Reading a nanobody interface, change by change

The target is a DUF5672 domain-containing protein from Adineta steineri: MSTIKPIVTDYYPNIAVLVEFCTTDLIVTVVHNVNDHILSTWSIQIFHEKDNQYFIRNSTLAPLILSGKIILTYMNVVHGKNETNTLLTDLKFWQRVRGEKIFFFQIDSIMCRNSPHKITDYFQYDYIGYVDNGGFSLRSRNETLALLALRPYNKQMPEDVWYGLNLRQVNGLVAPVHIAKTFAVESLYYERPLGVHQFNLLCSVREKLFQTCSESRMAMFEKCK

The starting nanobody, numbered sequentially along its chain: QVQLVESGGGLVQPGGSLRLSCAASGFTFEYSFMNWYRQVPGQGLEWVTSISLSGKTYYADSVKGRFTVSRDNPKSTVSLQMNSLKPEDTGVYYCMAVLYDDYFTEHWGQGTQVTVSS

Structure prediction before any mutation:
């Protein structure tokens, strides 16, 4: 069987992306979790810095790096560049992402094994994620780049609000809130979401979520009050 | 029919305080990104502050430390506490909502005048 090379040599159809510069076991846990929820044809791109590269390469992710499933991309940390709003509106960053359909995730997010939803259920949207945090989101590279070329980012608002207001200008489709809550739980409860990110729910509601997504305990840093 | 109605403007001396309020109706207030803008005489609109669905706040450098934005979802209101007011804070203050609906639309109030002068 001959290898069919992609027409575009710099990126893949689908890619999951993590940007993390700290040395933490959470990188390993979350990347394995994401890998379990994406097809074998997806790639994973980890943007890392000098100090955590050795840790990542010598972790249980090593076989995935060796096989090419995980792509390590060095990113020199520049003052302010690792802030989510700045990063996800930086044209140079987007040019370094090696995929067309991009799933961004963070070390404080997790995907739910028991969800009836698949990441591919949301491919019609050029942006889906929860408000105030674009770090757990599915996005279309072409529409994102087209918008960034068309008009400058408005720093007066978070990047996800800005994309929500403006992606229509490049014929991008943004998921409405009733769909977005099935994709990721943060402030609006949904019983069986695809994933969770930094959720801010009442303790009784958190317990319901733990029953349908036991993995979600990894996305919570604060004890119930 | 989305409505945003600002109130609480007035005349105040430099160093004084005012509290603006914006009453919202006609949409699901909890699913909105709320903003305050101001129009300074002879200039365009200037962004002042924002508050997200989750309560994260954002401030222009010119007002940071002096202004505090807050929201009351049960009452469908957003408030702006303005302390240590300066003459350059004079202007018409507008409430603006970005709705998380199928259209991701923005809506503006009619504004309330704030005048800071001795």
């Amino acid at each position: 069987m001959s290898t069919i090379k992609p027409i575009v040599t710099d990126y893949y159809p689908n890619i999951a992306v993590l940007v993390e510069f700290c040395t933490t076991d959470l990188i390993v846990t979350v990347v394995h979790n994401v890998n379990d929820h994406i097809l074998s044809t997806w790639s994973i791109q980890i943007f890392h810095e000098k100090d955590n590269q050795y840790f990542i390469r010598n972790s249980t992710l090593a076989p995935l790096i060796l096989s090419g499933k995980i792509i390590l991309t060095y990113m020199n940390v520049v003052h302010g560049k690792n802030e989510t709003n700045t990063l996800l509106t930086d044209l140079k960053f987007w040019q370094r992402v090696r995929g067309e359909k991009i799933f961004f995730f963070q070390i404080d997010s997790i995907m739910c094994r028991n969800s009836p939803h698949k990441i591919t259920d949301y491919f019609q949207y050029d942006y889906i994620g929860y408000v105030d945090n674009g770090g757990f989101s599915l996005r279309s590279r072409n529409e994102t780049l087209a918008l960034l070329a068309l008009r400058p980012y408005n720093k007066q608002m978070p990047e996800d609000v800005w994309y929500g207001l403006n992606l229509r200008q490049v014929n991008g489709l943004v998921a409405p809130v009733h769909i977005a809550k099935t994709f990721a739980v943060e402030s609006l409860y949904y019983e069986r979401p695809l994933g969770v990110h930094q959720f801010n729910l009442l303790c009784s509601v958190r317990e319901k979520l733990f029953q349908t997504c036991s993995e979600s305990r990894m996305a919570m840093f604060e004890k119930c009050k | 029919q989305v409505q945003l109605v600002e109130s609480g403007g007035g005349l105040v001396q430099p160093g004084g305080s005012l509290r603006l309020s914006c009453a919202a109706s006609g949409f699901t207030f909890e699913y909105s990104f709320m903003n305050w803008y101001r129009q300074v005489p002879g200039q365009g609109l200037e962004w002042v502050t924002s508050i997200s669905l989750s309560g994260k706040t954002y401030y222009a450098d010119s007002v940071k430390g002096r202004f505090t934005v807050s929201r009351d979802n049960p009452k469908s209101t957003v408030s702006l506490q303005m302390n240590s007011l300066k003459p350059e804070d004079t202007g018409v203050y507008y409430c603006m909502a970005v709705l998380y609906d199928d259209y991701f639309t923005e809506h503006w109030g009619q504004g309330t005048q704030v005048t800071v002068s001795s």

All structures here are computed, and so is every verdict on whether a change strengthens, weakens or maintains binding.

Is the F33D variant worse at binding than the starting design? Yes, it is predicted to be far worse. In the binder's CDR1, F33 rests against the target's M157, P158 and V161. With aspartate there, the model cannot place the nanobody reliably. A small, charged group is probably a poor substitute for a ring on this nonpolar patch.

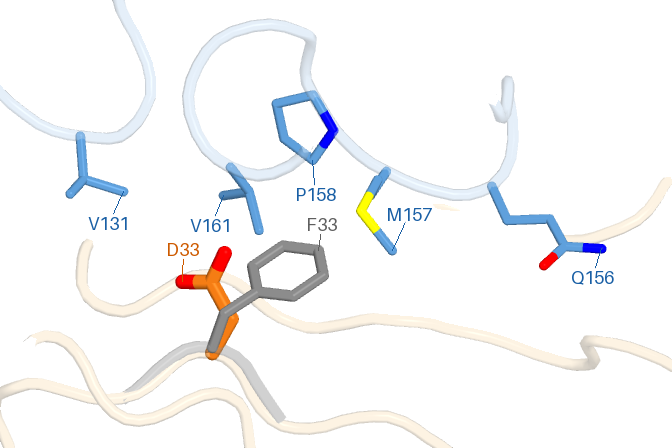
F33D, overlaid on the earlier pose near target M157, P158 and V161, with the old side chain gray, the new one orange and target residues blue. Throughout, dashed lines are the polar contacts of just the one model drawn; the description keeps to bonds found in a majority of the models.

Is S52R an upgrade over the starting design? Yes, a large predicted upgrade. In CDR2, serine offers one hydrogen bond, to target D132. Arginine forms salt bridges with both D132 and D160, hydrogen-bonds to the backbone of V131 and D132, and lies against P158. Its length and positive charge seem well matched to this acidic pair. This becomes the best design so far.

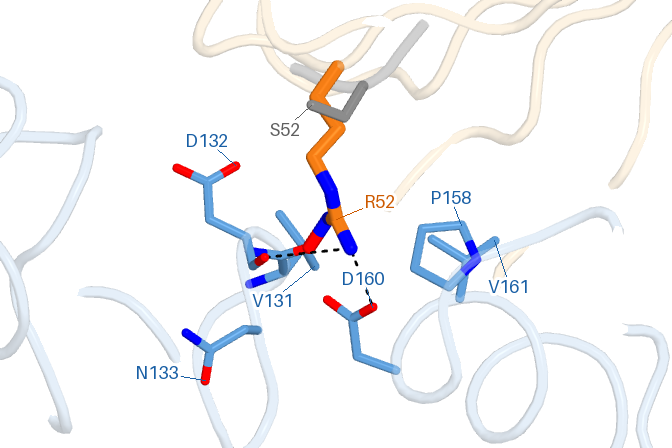
S52R beside target V131, D132, P158 and D160.

What is your call on R52T+Y100W+D102W: keep, cut or indifferent? Cut; predicted binding falls sharply. Threonine still hydrogen-bonds to target D132 but gives up both salt bridges. In CDR3, W100 extends its contacts from target V131 to Y130, V177 and A180, while W102 only grazes P176, as aspartate did. Losing the arginine is the likeliest cause, though this step cannot separate the three changes.

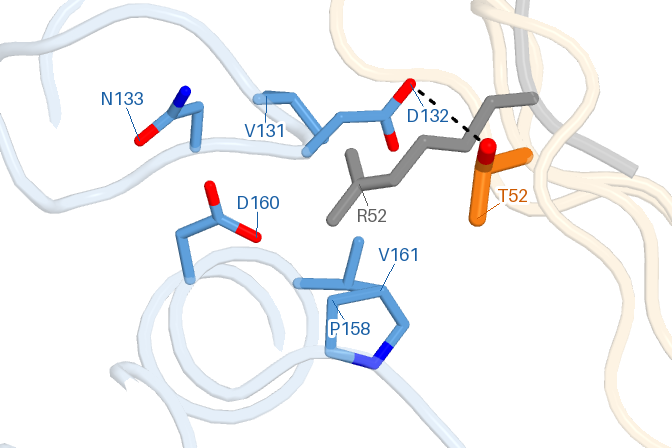
R52T near target D132, P158 and D160.

Can you tell whether Y31F+Y103S+F104M improves or worsens binding? It worsens it, by prediction. In CDR1, F31 keeps target L188 but loses V177. In CDR3, S103 preserves the backbone hydrogen bond to target R168. M104 still meets V161 and G164, but loses phenylalanine's contacts with L165 and V174 and its own backbone bond to R168. Thinner packing at either end of the interface could explain the drop.

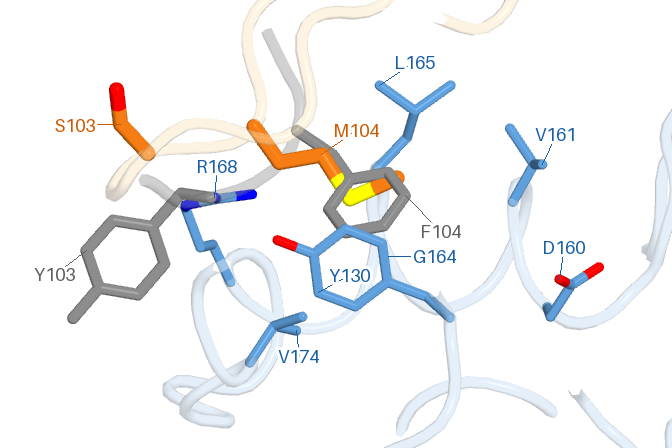
F104M and Y103S near target V161, G164, L165, R168 and V174.

Is F33H+R52S an upgrade or a downgrade? A large downgrade in the prediction. Histidine touches target P158 and V161 just as phenylalanine does, whereas serine reduces the arginine's network to a lone hydrogen bond with D132. Since this reverses a large gain, position 52 is the main suspect, although the more polar ring at 33 may contribute.

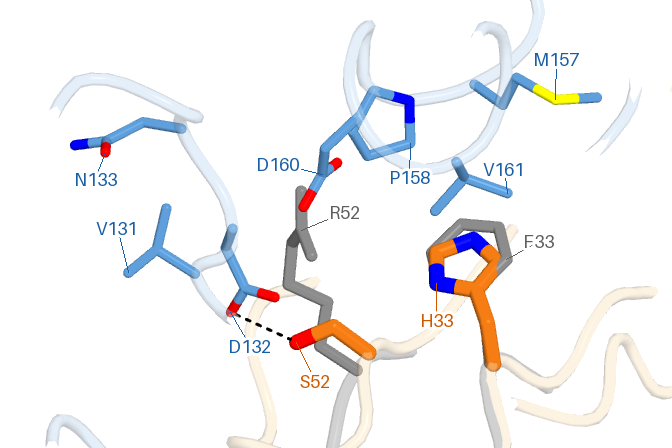
R52S and F33H near target D132, P158, D160 and V161.

Is the Y58R+F104W variant worse than the best design so far? No, it is predicted to bind better. In CDR2, Y58 simply leans on target P158; arginine keeps that contact and hydrogen-bonds to the backbone of K155, Q156 and M157. W104 retains phenylalanine's contacts and adds a hydrogen bond to the backbone of target A175, presumably through its ring NH. Binder Y100 also gains a backbone-to-backbone bond with target V177. Both new side chains can donate to exposed carbonyls, so either may be helping. Both are carried forward.

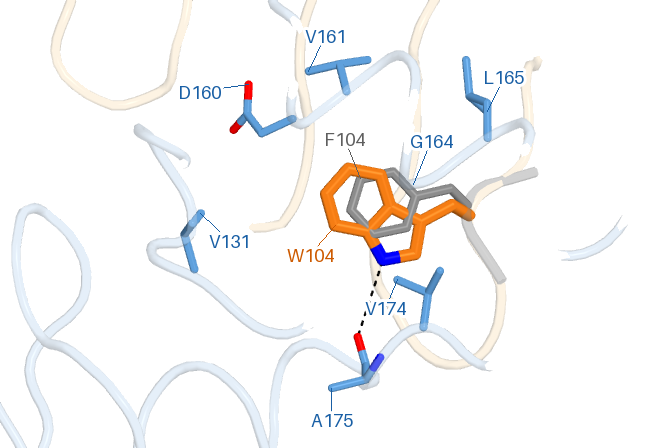
F104W among target V161, G164, L165, V174 and A175.

Is F33D an upgrade on this newer design? No, it is a predicted downgrade. Aspartate loses target P158 and hardly reaches V161, and binder R52 and R58 each lose a hydrogen bond to the target backbone. The nanobody now finds a pose, perhaps thanks to its added anchors, but the patch still seems to prefer the ring.

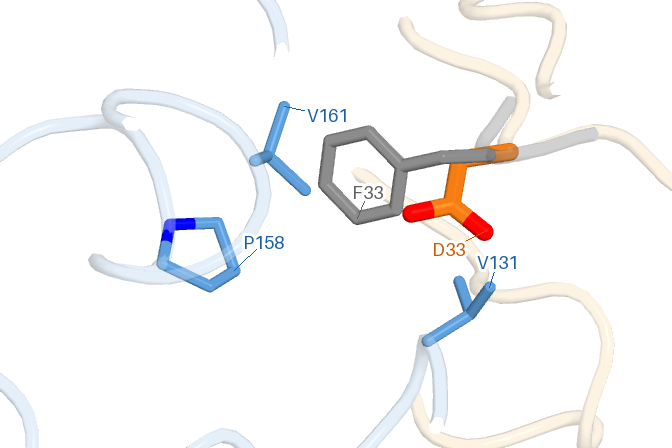
F33D near target V131, P158 and V161.

Keep, cut or indifferent: where does Y31K+R52F+Y100F belong? Cut; modelled binding is far worse. K31 has no stable contact where tyrosine covered target V177 and L188. F52 fits against V131, D132 and P158 but can form neither salt bridges nor side-chain hydrogen bonds. F100 keeps its packing but loses the backbone bond to V177, and binder S54 lets go of target D132. The blame may be shared, but bulk alone seems no replacement for arginine at 52.

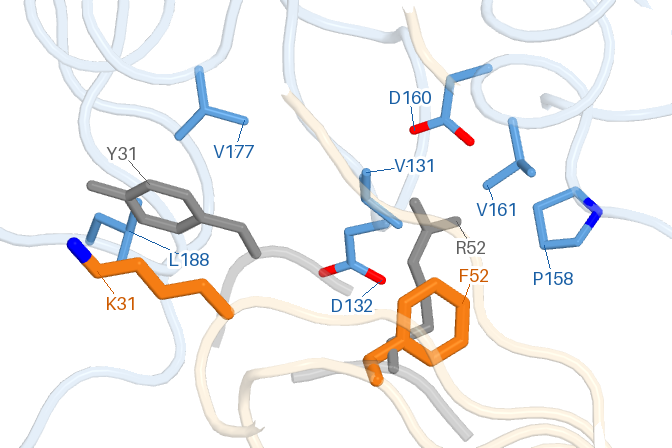
R52F and Y31K near target D132, P158, D160, V177 and L188.

Does F33D+K56H improve or worsen binding? The calculation says it worsens it. In CDR2, K56 only brushes target N133, while histidine settles against D132. But D33 again abandons P158, and binder R52 and S54 each lose a backbone-mediated bond to D132. F33D alone already hurts this design, so we learn only that histidine does not rescue it.

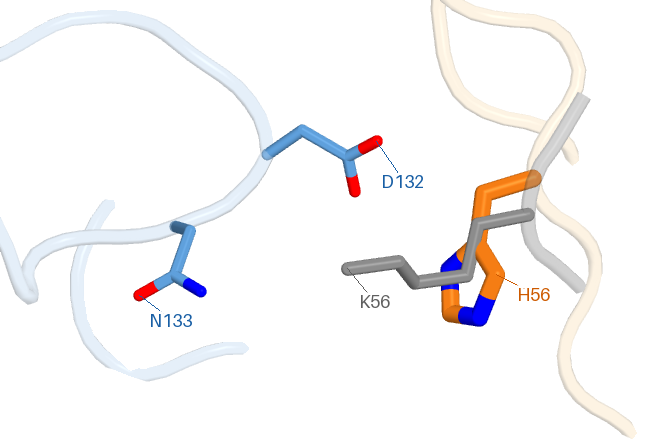
K56H beside target D132 and N133.

Is S54G+D102W+Y103T an upgrade or a downgrade? A predicted upgrade. D102 only skims target P176 and H178, whereas tryptophan packs against both and against Y125, three rings that suit a broad aromatic face. T103 restores the backbone hydrogen bond to target R168, which had faded. G54 keeps a backbone bond to D132 but sheds serine's other hydrogen bonds, and binder W104 slips off target V161 and L165. The gains evidently outweigh these losses, and all three changes join the best design so far.

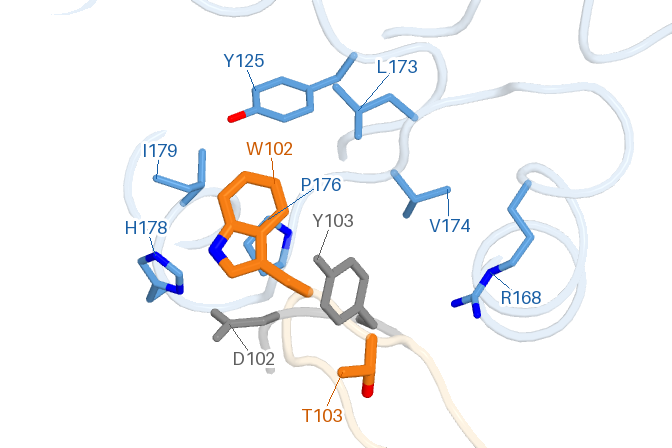
D102W and Y103T near target Y125, R168, P176 and H178.

Is the W104Y variant worse than that design? Yes, it is expected to bind less well. Tyrosine keeps target G164 and V174 and picks up L165, but the hydrogen bonds to R168 and A175 disappear, and binder W102 loses target Y125. Tryptophan's shape and well-placed donor seem to matter more than simply having an aromatic ring.

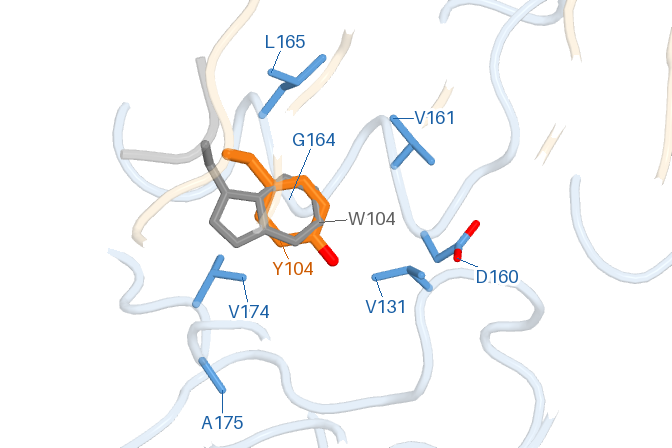
W104Y near target G164, L165, V174 and A175.

Is W102D an upgrade? No, the prediction is a downgrade. Aspartate holds on to target P176 but loses Y125 and H178. Because this reverses just one change, it shows that W102 contributes in this design, probably through its wider packing. That tryptophan also appeared in the R52T+Y100W+D102W step, so a losing combination need not condemn each of its parts.

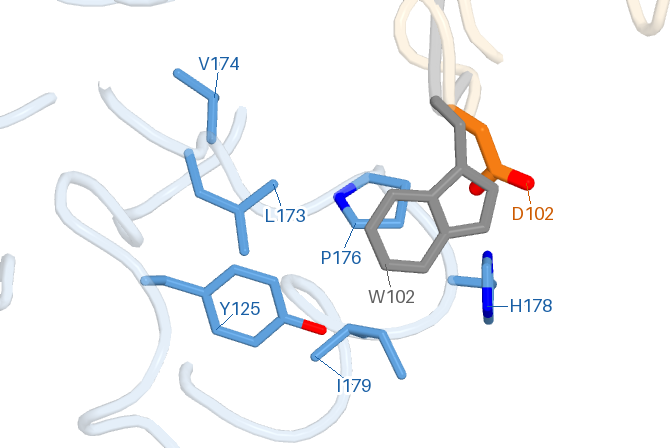
W102D near target Y125, P176 and H178.

What about F33R: keep, cut or indifferent? Cut; computed binding worsens. Arginine still lies against target P158 and V161 and even adds a salt bridge to D132. Binder R52, however, loses P158 and trades its salt bridge with target D160 for one with E186, while binder G54 loses its bond to D132. The two arginines appear to compete for one acidic site.

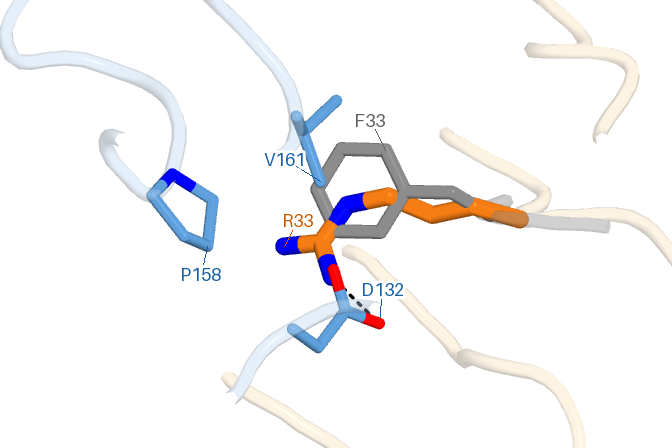
F33R near target D132, P158 and V161.

Can you tell whether G54Q+Y100Q+D101N improves or worsens binding? It is predicted to worsen it. Q54 touches target S187 but loses the backbone bond to D132. Q100 keeps its hold on V177 but no longer reaches V131. In CDR3, position 101 scarcely meets target P176 either way. Either lost contact could be responsible.

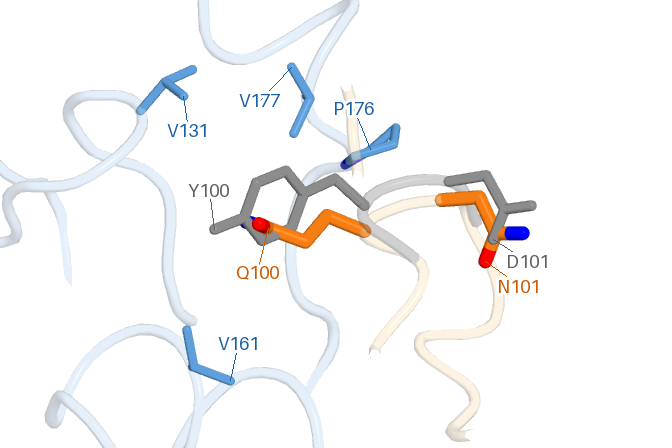
Y100Q and D101N near target V131, P176 and V177.

The best design overall therefore carries S52R+S54G+Y58R+D102W+Y103T+F104W. It has a confidently modelled interface and is predicted to bind far better than the start.

Its sequence is: QVQLVESGGGLVQPGGSLRLSCAASGFTFEYSFMNWYRQVPGQGLEWVTSIRLGGKTRYADSVKGRFTVSRDNPKSTVSLQMNSLKPEDTGVYYCMAVLYDWTWTEHWGQGTQVTVSS

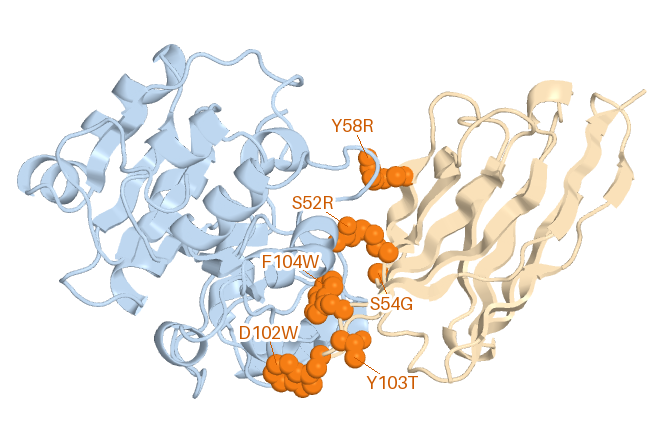
The final complex, with the target pale blue, the binder pale orange and side chains that differ from the start as orange spheres.

So what does this target want from a binder? The predictions favor arginine at binder position 52, bridging target D132 and D160, with phenylalanine at 33 covering P158 and V161. They favor tryptophan at 102, against target Y125, P176 and H178, and at 104, where it packs on G164 and V174 and bonds to R168 and A175.

With less certainty, because these changed only in combination, they favor a long hydrogen-bond donor at 58 for the target backbone at K155 and Q156, tyrosines at 31 and 100 around target V177, and a small residue at 54 whose backbone can reach D132. They argue against either charge at 33, uncharged replacements at 52, and smaller side chains at 102 or 104.